The target was arsenate reductase.

Target sequence: MLTIYHNPRCSKSRQTLELIQQNSNKELSIVEYLKQPLTQVEIEQLLSLLSCKPIDMMRVKEAEFKEQNLVSANDDQLIEAMMNTPKLIERPIVSDGNQAIIGRPPENVLALC

Starting nanobody, numbered sequentially along the chain: EVQLVESGGGVVQPGGSLRLSCAASGFTFSIYFMYWYRQAAGIERELIASITKLGNAYYVDSVKGRFTISRDNSENTMYLQMNSLRAEDTGLYYCAATSAGSSSDGPQYWGQGTLVTVSS

Predicted starting complex, target first:
Amino acid sequence: MLTIYHNPRCSKSRQTLELIQQNSNKELSIVEYLKQPLTQVEIEQLLSLLSCKPIDMMRVKEAEFKEQNLVSANDDQLIEAMMNTPKLIERPIVSDGNQAIIGRPPENVLALC
Amino acid sequence: EVQLVESGGGVVQPGGSLRLSCAASGFTFSIYFMYWYRQAAGIERELIASITKLGNAYYVDSVKGRFTISRDNSENTMYLQMNSLRAEDTGLYYCAATSAGSSSDGPQYWGQGTLVTVSS
């Protein structure tokens, strides 16, 4: 099963979804994380699957990142920021349950398909 | 300093075989997704194969069944075995790498490329 953490208003997220639908026979779960914010446990699971630090899965150029002074934040503060301000999460993220990748460019996800 | 160094390119006749290597250093190879891109003259660089950190492989249709991507995490090296080569496979072959958490508009790291020429 594949899971895509999706923002339908984002072109890269839409392109990634289309590639998955065209190239995979696996079941697909679509999570609209802006409508159903991720819990701390879900973010920690994504960090493990991505093998990255919290800052690496965030949109650091967003105004909210600067407004919340996140440049100097520790990892726990960054995770809390993603819970409280979901638009800070980079998108799309695609997972097969064993590993995950950010679909930027969208073709990054094809090996999970 | 991150380095990706390709080798194994050369001149080969149609139907022949080549094995490309990509030696990696400067990052934790075992947690990176690795890629082979190809650039033919007058064409944009195109993805031809990729391999996840767990060894799952993807191939574009034009190389599927002829090319095999692999990785050896103990040697920090990725390979591309190219069989049944065609003139259309001629081009500059690039190794590339991305961590799963990278948000760049393309692979994070690139090699310099190795030239493959398929001609009689």

Every structure and effect reported here came from computational prediction, not from measurement.

In silico, Y58->Q in the binder's CDR2 lowered affinity for the target. The tyrosine had rested against L110 and A111 on a target helix, and the glutamine variant could not be placed reliably. A smaller polar side chain was probably a poor cover for this nonpolar patch. The starting design remained the current lead.

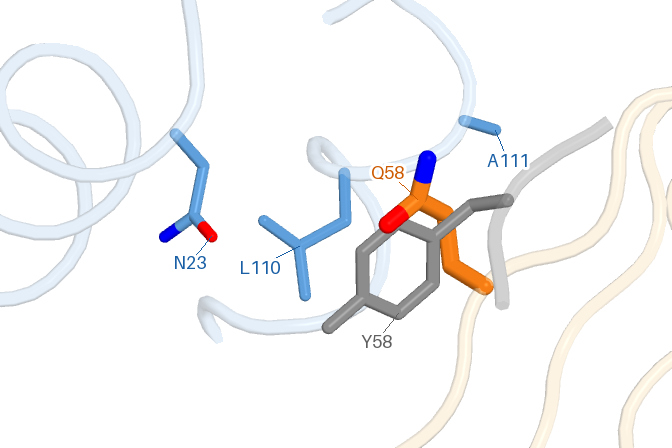
Y58->Q, with the old side chain in gray, the new one in orange and target N23, L110 and A111 in blue. These views use one predicted model apiece and draw its polar contacts as dashes; the text counts only contacts that most of the models share.

The N56->R variant, also in CDR2, was predicted to bind less tightly than the current lead. N56 had made a hydrogen bond to target loop residue Q99, whereas arginine gave no dependable pose. Its longer, charged side chain may have been unable to reproduce that short polar link. N56 was kept.

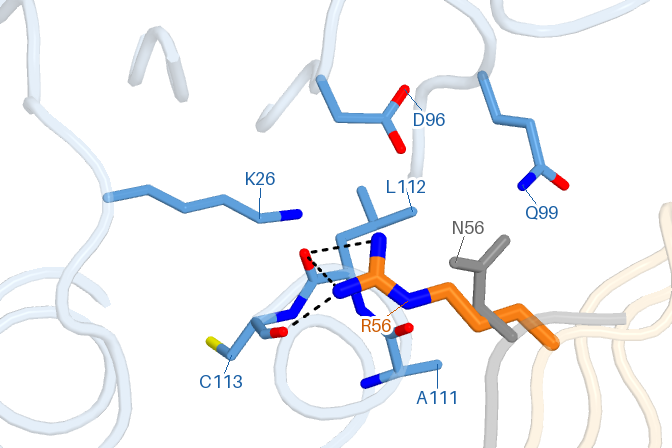
N56->R near target D96, Q99, A111 and L112.

Y58->W likely favored complex formation. Tryptophan lay against target L110 and A111 as tyrosine had, and binder S103 gained a hydrogen bond to target E90 elsewhere. Taken with the glutamine result, this suggested that the helical patch suited a broad hydrophobic ring. The variant became the current lead.

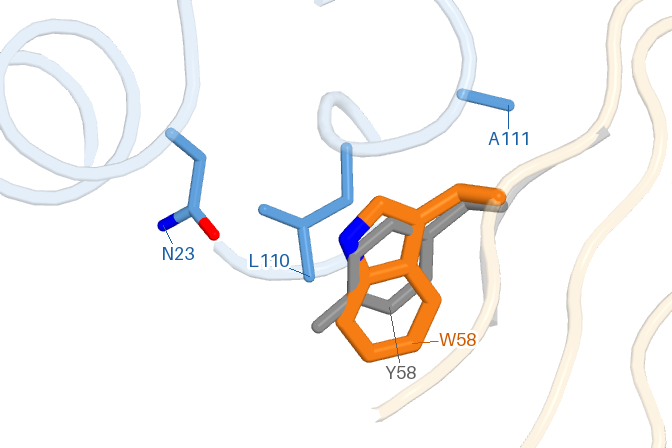
Y58->W beside target N23, L110 and A111.

K53->V in CDR2 was a large predicted loss for binding. Lysine had formed hydrogen bonds to target S51 and the backbone of target L49; with valine, the binder's position was uncertain. Valine's short side chain cannot donate a hydrogen bond, a plausible reason for the loss. The change was dropped.

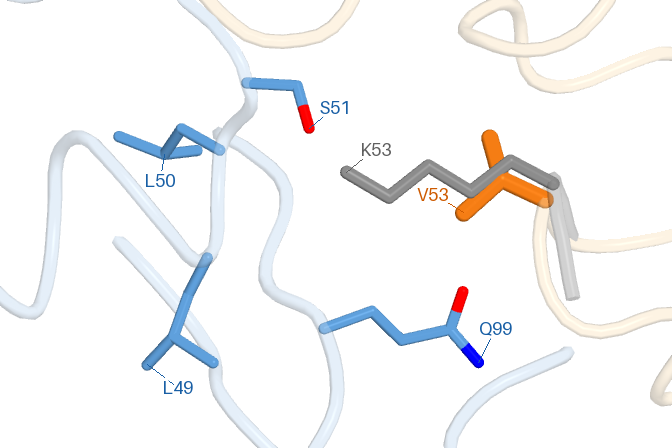
K53->V laid onto the earlier design's pose, with target L49, L50, S51 and Q99.

Once F33->Y was in CDR1, computed affinity was lower. Tyrosine kept the ring's packing against target I101 and added hydrogen bonds to target Q99 and the backbone of target A100. However, binder N56 lost its bond to Q99, and binder A100 lost both its packing on target I101 and its backbone bond to target I102. The new hydroxyl seemed to cost more than it supplied, and the current lead kept F33.

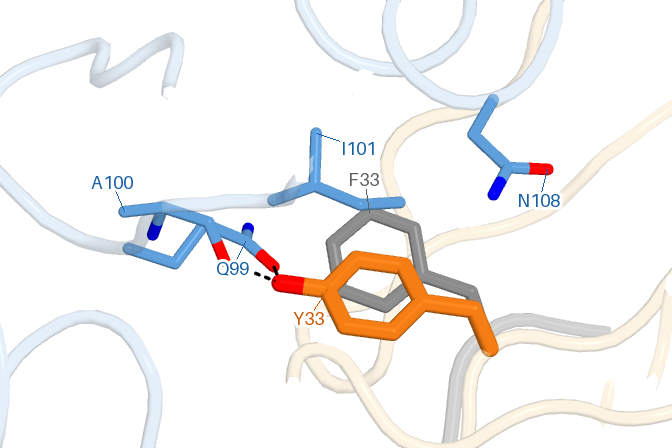
F33->Y among target Q99, A100, I101 and N108.

Together, L54->N in CDR2 and G101->R and D105->G in CDR3 made the modelled binder bind far worse. L54 had packed against target N98 and Q99, G101 had only grazed the surface around target C52, D56 and I102, and D105 had brushed target P105. No reliable complex emerged, and the loss could not be assigned to any single change. None was carried forward.

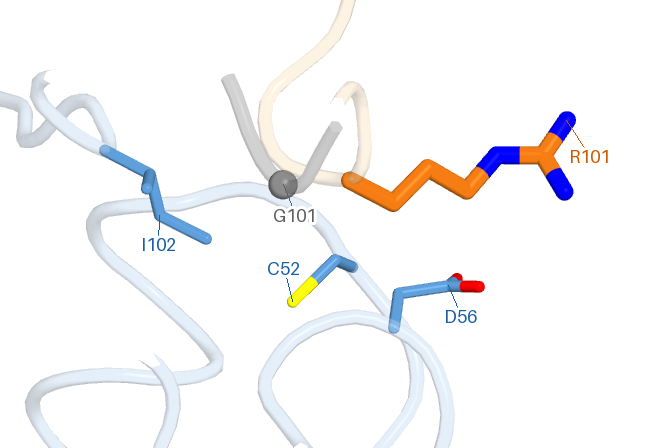
G101->R near target C52, D56 and I102.

In silico, combining K53->E and W58->F in CDR2 with S104->G in CDR3 sharply lowered affinity. Glutamate could not donate the hydrogen bonds that lysine had made to target L49 and S51, and phenylalanine offered less surface to target L110 and A111. S104 had only skimmed target R104 and P105. Without a trustworthy pose these remained possibilities, although the valine result made position 53 a suspect. The current lead stood.

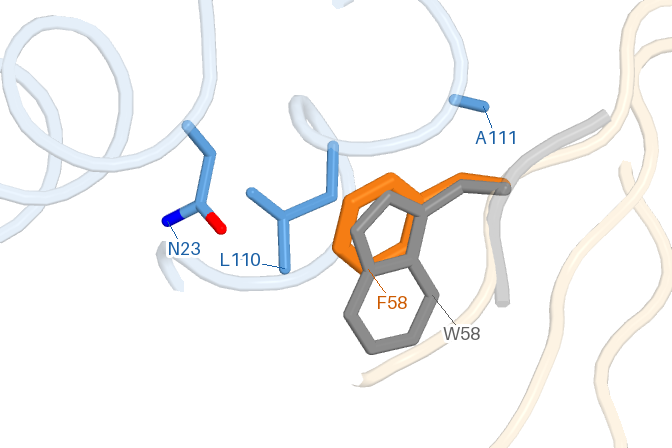
W58->F beside target N23, L110 and A111.

The D105->W variant was predicted to bind far less tightly than the current lead. This CDR3 aspartate had made only glancing contact with target P105, and the tryptophan variant found no convincing placement. Those contacts did not explain so large an effect, though lost charge or added bulk could have mattered. D105 stayed.

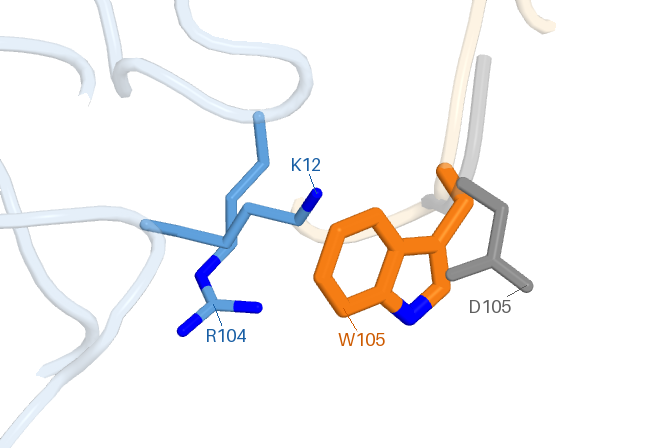
D105->W near target K12 and R104.

G101->P likely disfavored complex formation, and strongly. Glycine had sat at the edge of contact with target L50, C52, D56, M57 and I102, while proline left the pose unresolved. Proline restricts the backbone and may have distorted CDR3 next to binder A100, whose backbone paired with target I102. It was not retained.

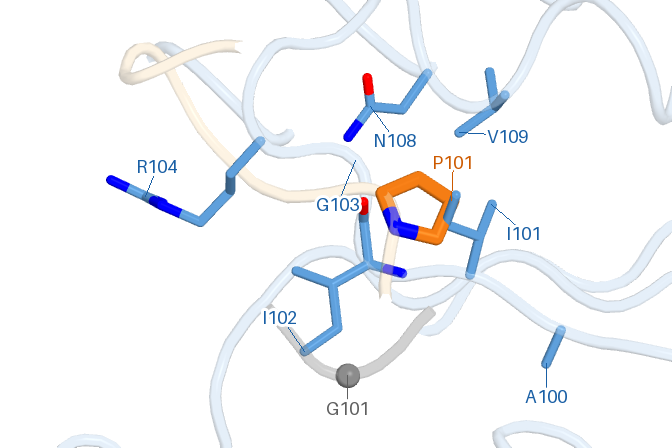
G101->P laid onto the earlier design's pose, with target I101, I102, G103, R104 and N108.

G101->R alone was roughly binding-neutral in the prediction. Arginine packed against target D56 and formed a salt bridge with it, and binder K53 gained a hydrogen bond to the backbone of target L50. In exchange, binder A100 lost its contacts with target I101 and I102, and binder S103 lost its bond to target E90. Gains and losses apparently cancelled, so the current lead was unchanged. Arginine by itself therefore did not account for the earlier loss alongside L54->N and D105->G.

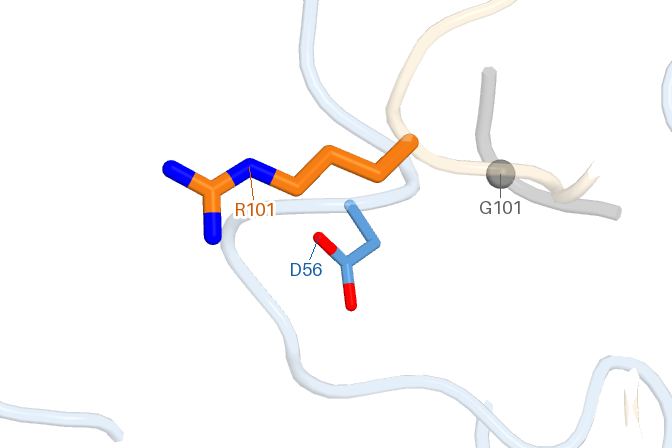
G101->R and target D56, with the old binder laid onto the new pose.

With Y35->F in CDR1, predicted affinity was higher. Tyrosine had both packed against and hydrogen-bonded to N108 on the target helix. Phenylalanine kept only the packing, and the bond from binder S103 to target E90 also disappeared. The contacts did not explain the gain; perhaps the hydroxyl's bond had not repaid the cost of shedding water. This variant, which also carried W58, became the current lead.

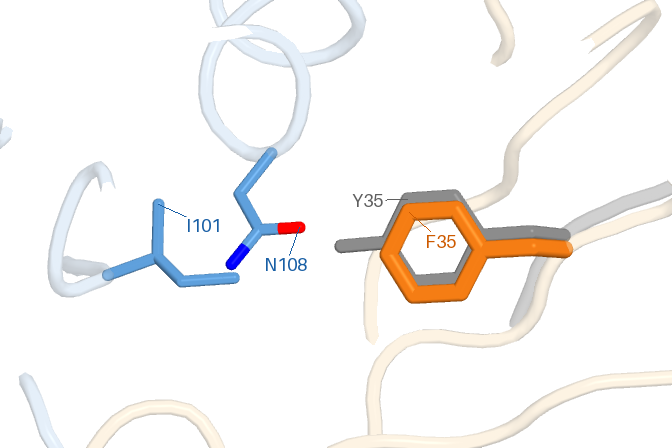
Y35->F beside target I101 and N108.

T52->Y in CDR2 made the binder engage the target far worse in the model. Threonine had hydrogen-bonded to target Q99 while fitting against Q99 and A111. Tyrosine yielded no credible arrangement, possibly because its ring was too large for that space. T52 was kept.

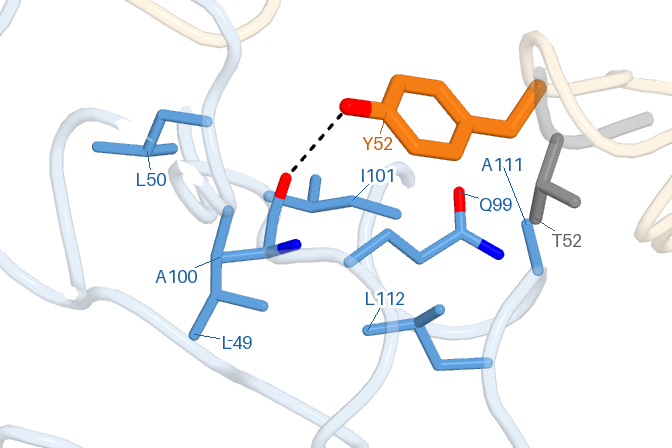
T52->Y among target L50, Q99, I101, A111 and L112.

In silico, W58->D greatly lowered affinity for the target. The ring that had covered target L110 and A111 gave way to a small, charged group, and the binder could no longer be positioned with confidence. This fitted the inference that the patch preferred a large nonpolar face. W58 remained.

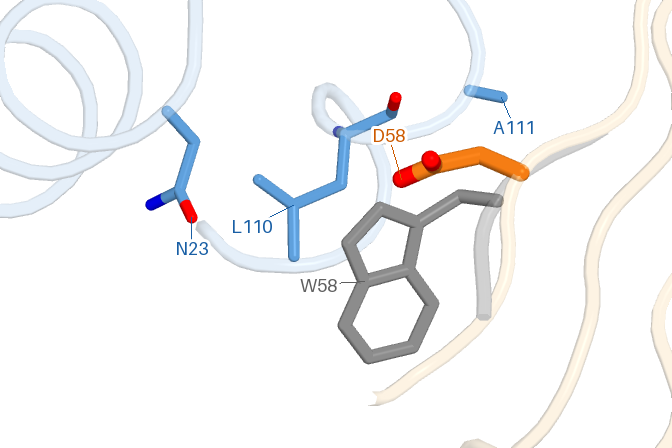
W58->D beside target N23, L110 and A111.

The T98->Y variant in CDR3 was predicted to bind more tightly than the current lead. Threonine had scarcely reached target I101 and N108. Tyrosine packed against both and against target R104, whose backbone it also hydrogen-bonded. The backbone of binder L54 gained a bond to target Q99, while binder A100 lost its hold on target I101 and I102, and binder S103 no longer packed against target E90. Filling unused space seemed to outweigh these losses, and Y98 joined the current lead.

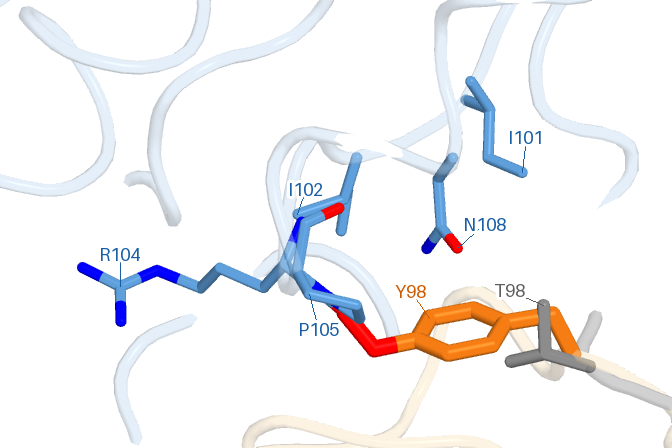
T98->Y among target I101, I102, R104, P105 and N108.

F33->Y in CDR1, combined with G101->S and G106->R in CDR3, likely favored complex formation. Y33 kept its packing on target I101, gave up target L112 and hydrogen-bonded to the backbone of target A100. S101 settled against target C52 and D56, where glycine had only brushed D56. R106 made no lasting contact, while G106 had grazed target R104 and P105. Binder A100 regained its backbone bond to target I102 and binder S103 its packing on target E90, but binder Y98 came off target I101. F33->Y alone had been unfavorable in an earlier background, so either its effect depended on context or its companions compensated. All three changes entered the current lead, with none individually credited.

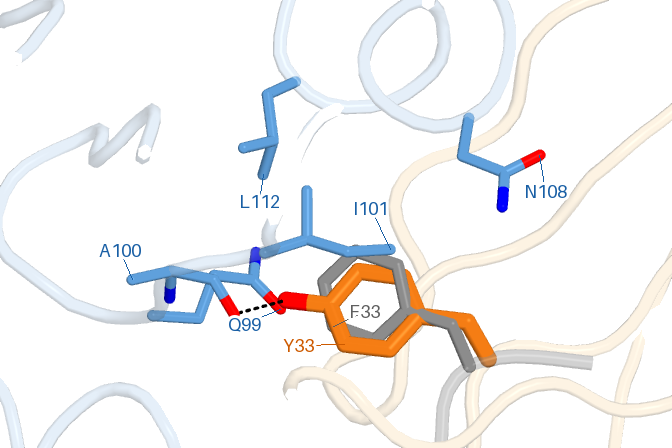
F33->Y among target Q99, A100, I101, N108 and L112.

S104->D in CDR3 was a large computed loss for binding. Serine had lain just within reach of target R104 and P105, and the aspartate variant had no well-defined pose. Such faint contacts left the result unexplained, and a nearby target arginine was evidently no guarantee that an acid would help. S104 was retained.

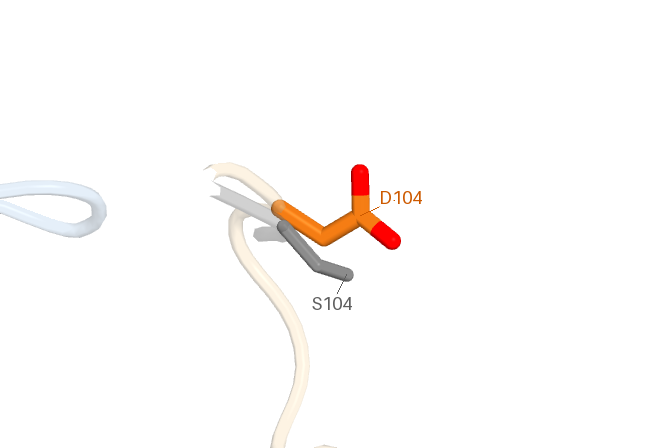
S104->D, with no target residue close enough to be drawn.

The best design of the series carried F33->Y, Y35->F, Y58->W, T98->Y, G101->S and G106->R. It was predicted to bind far better than the start, and its interface was modelled with confidence.

Final sequence: EVQLVESGGGVVQPGGSLRLSCAASGFTFSIYYMFWYRQAAGIERELIASITKLGNAWYVDSVKGRFTISRDNSENTMYLQMNSLRAEDTGLYYCAAYSASSSSDRPQYWGQGTLVTVSS

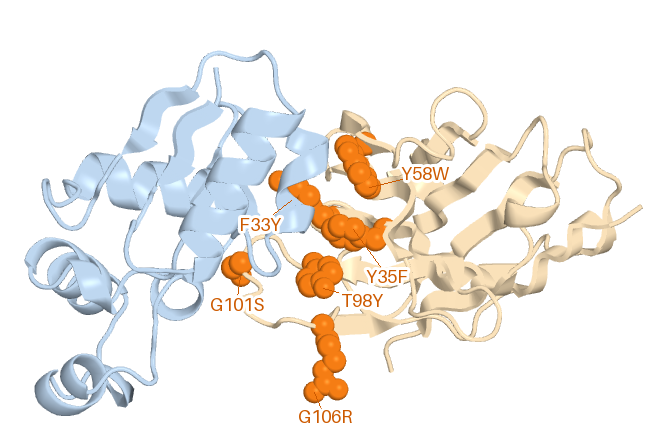
The whole final complex, with the target in pale blue, the binder in pale orange and side chains that differ from the start as orange spheres.

Overall, the predictions favored aromatic binder side chains along the target's helix and neighboring strand. Single changes supported tryptophan at 58 over target L110 and A111, phenylalanine at 35 against target N108, and tyrosine at 98, which lay against target P105 and N108 in the final complex. Binder Y33, S101 and R106 were supported only as a set.

Around these rings, the predictions favored polar side chains of suitable reach: compact T52 and N56 bonding to target Q99, and a long donor, K53, bonding to target L49 and S51. The final interface also drew on binder I31 at target S51, binder L54 at target N98 and Q99, and framework L47 at target E107. In CDR3, A100 paired with the backbone of target I102, S103 met target E90, and D105 formed a salt bridge with target K12. On the binder, the predictions argued against glutamine or aspartate at 58, a bulky ring at 52 or 105, valine at 53, arginine at 56, proline at 101 and aspartate at 104.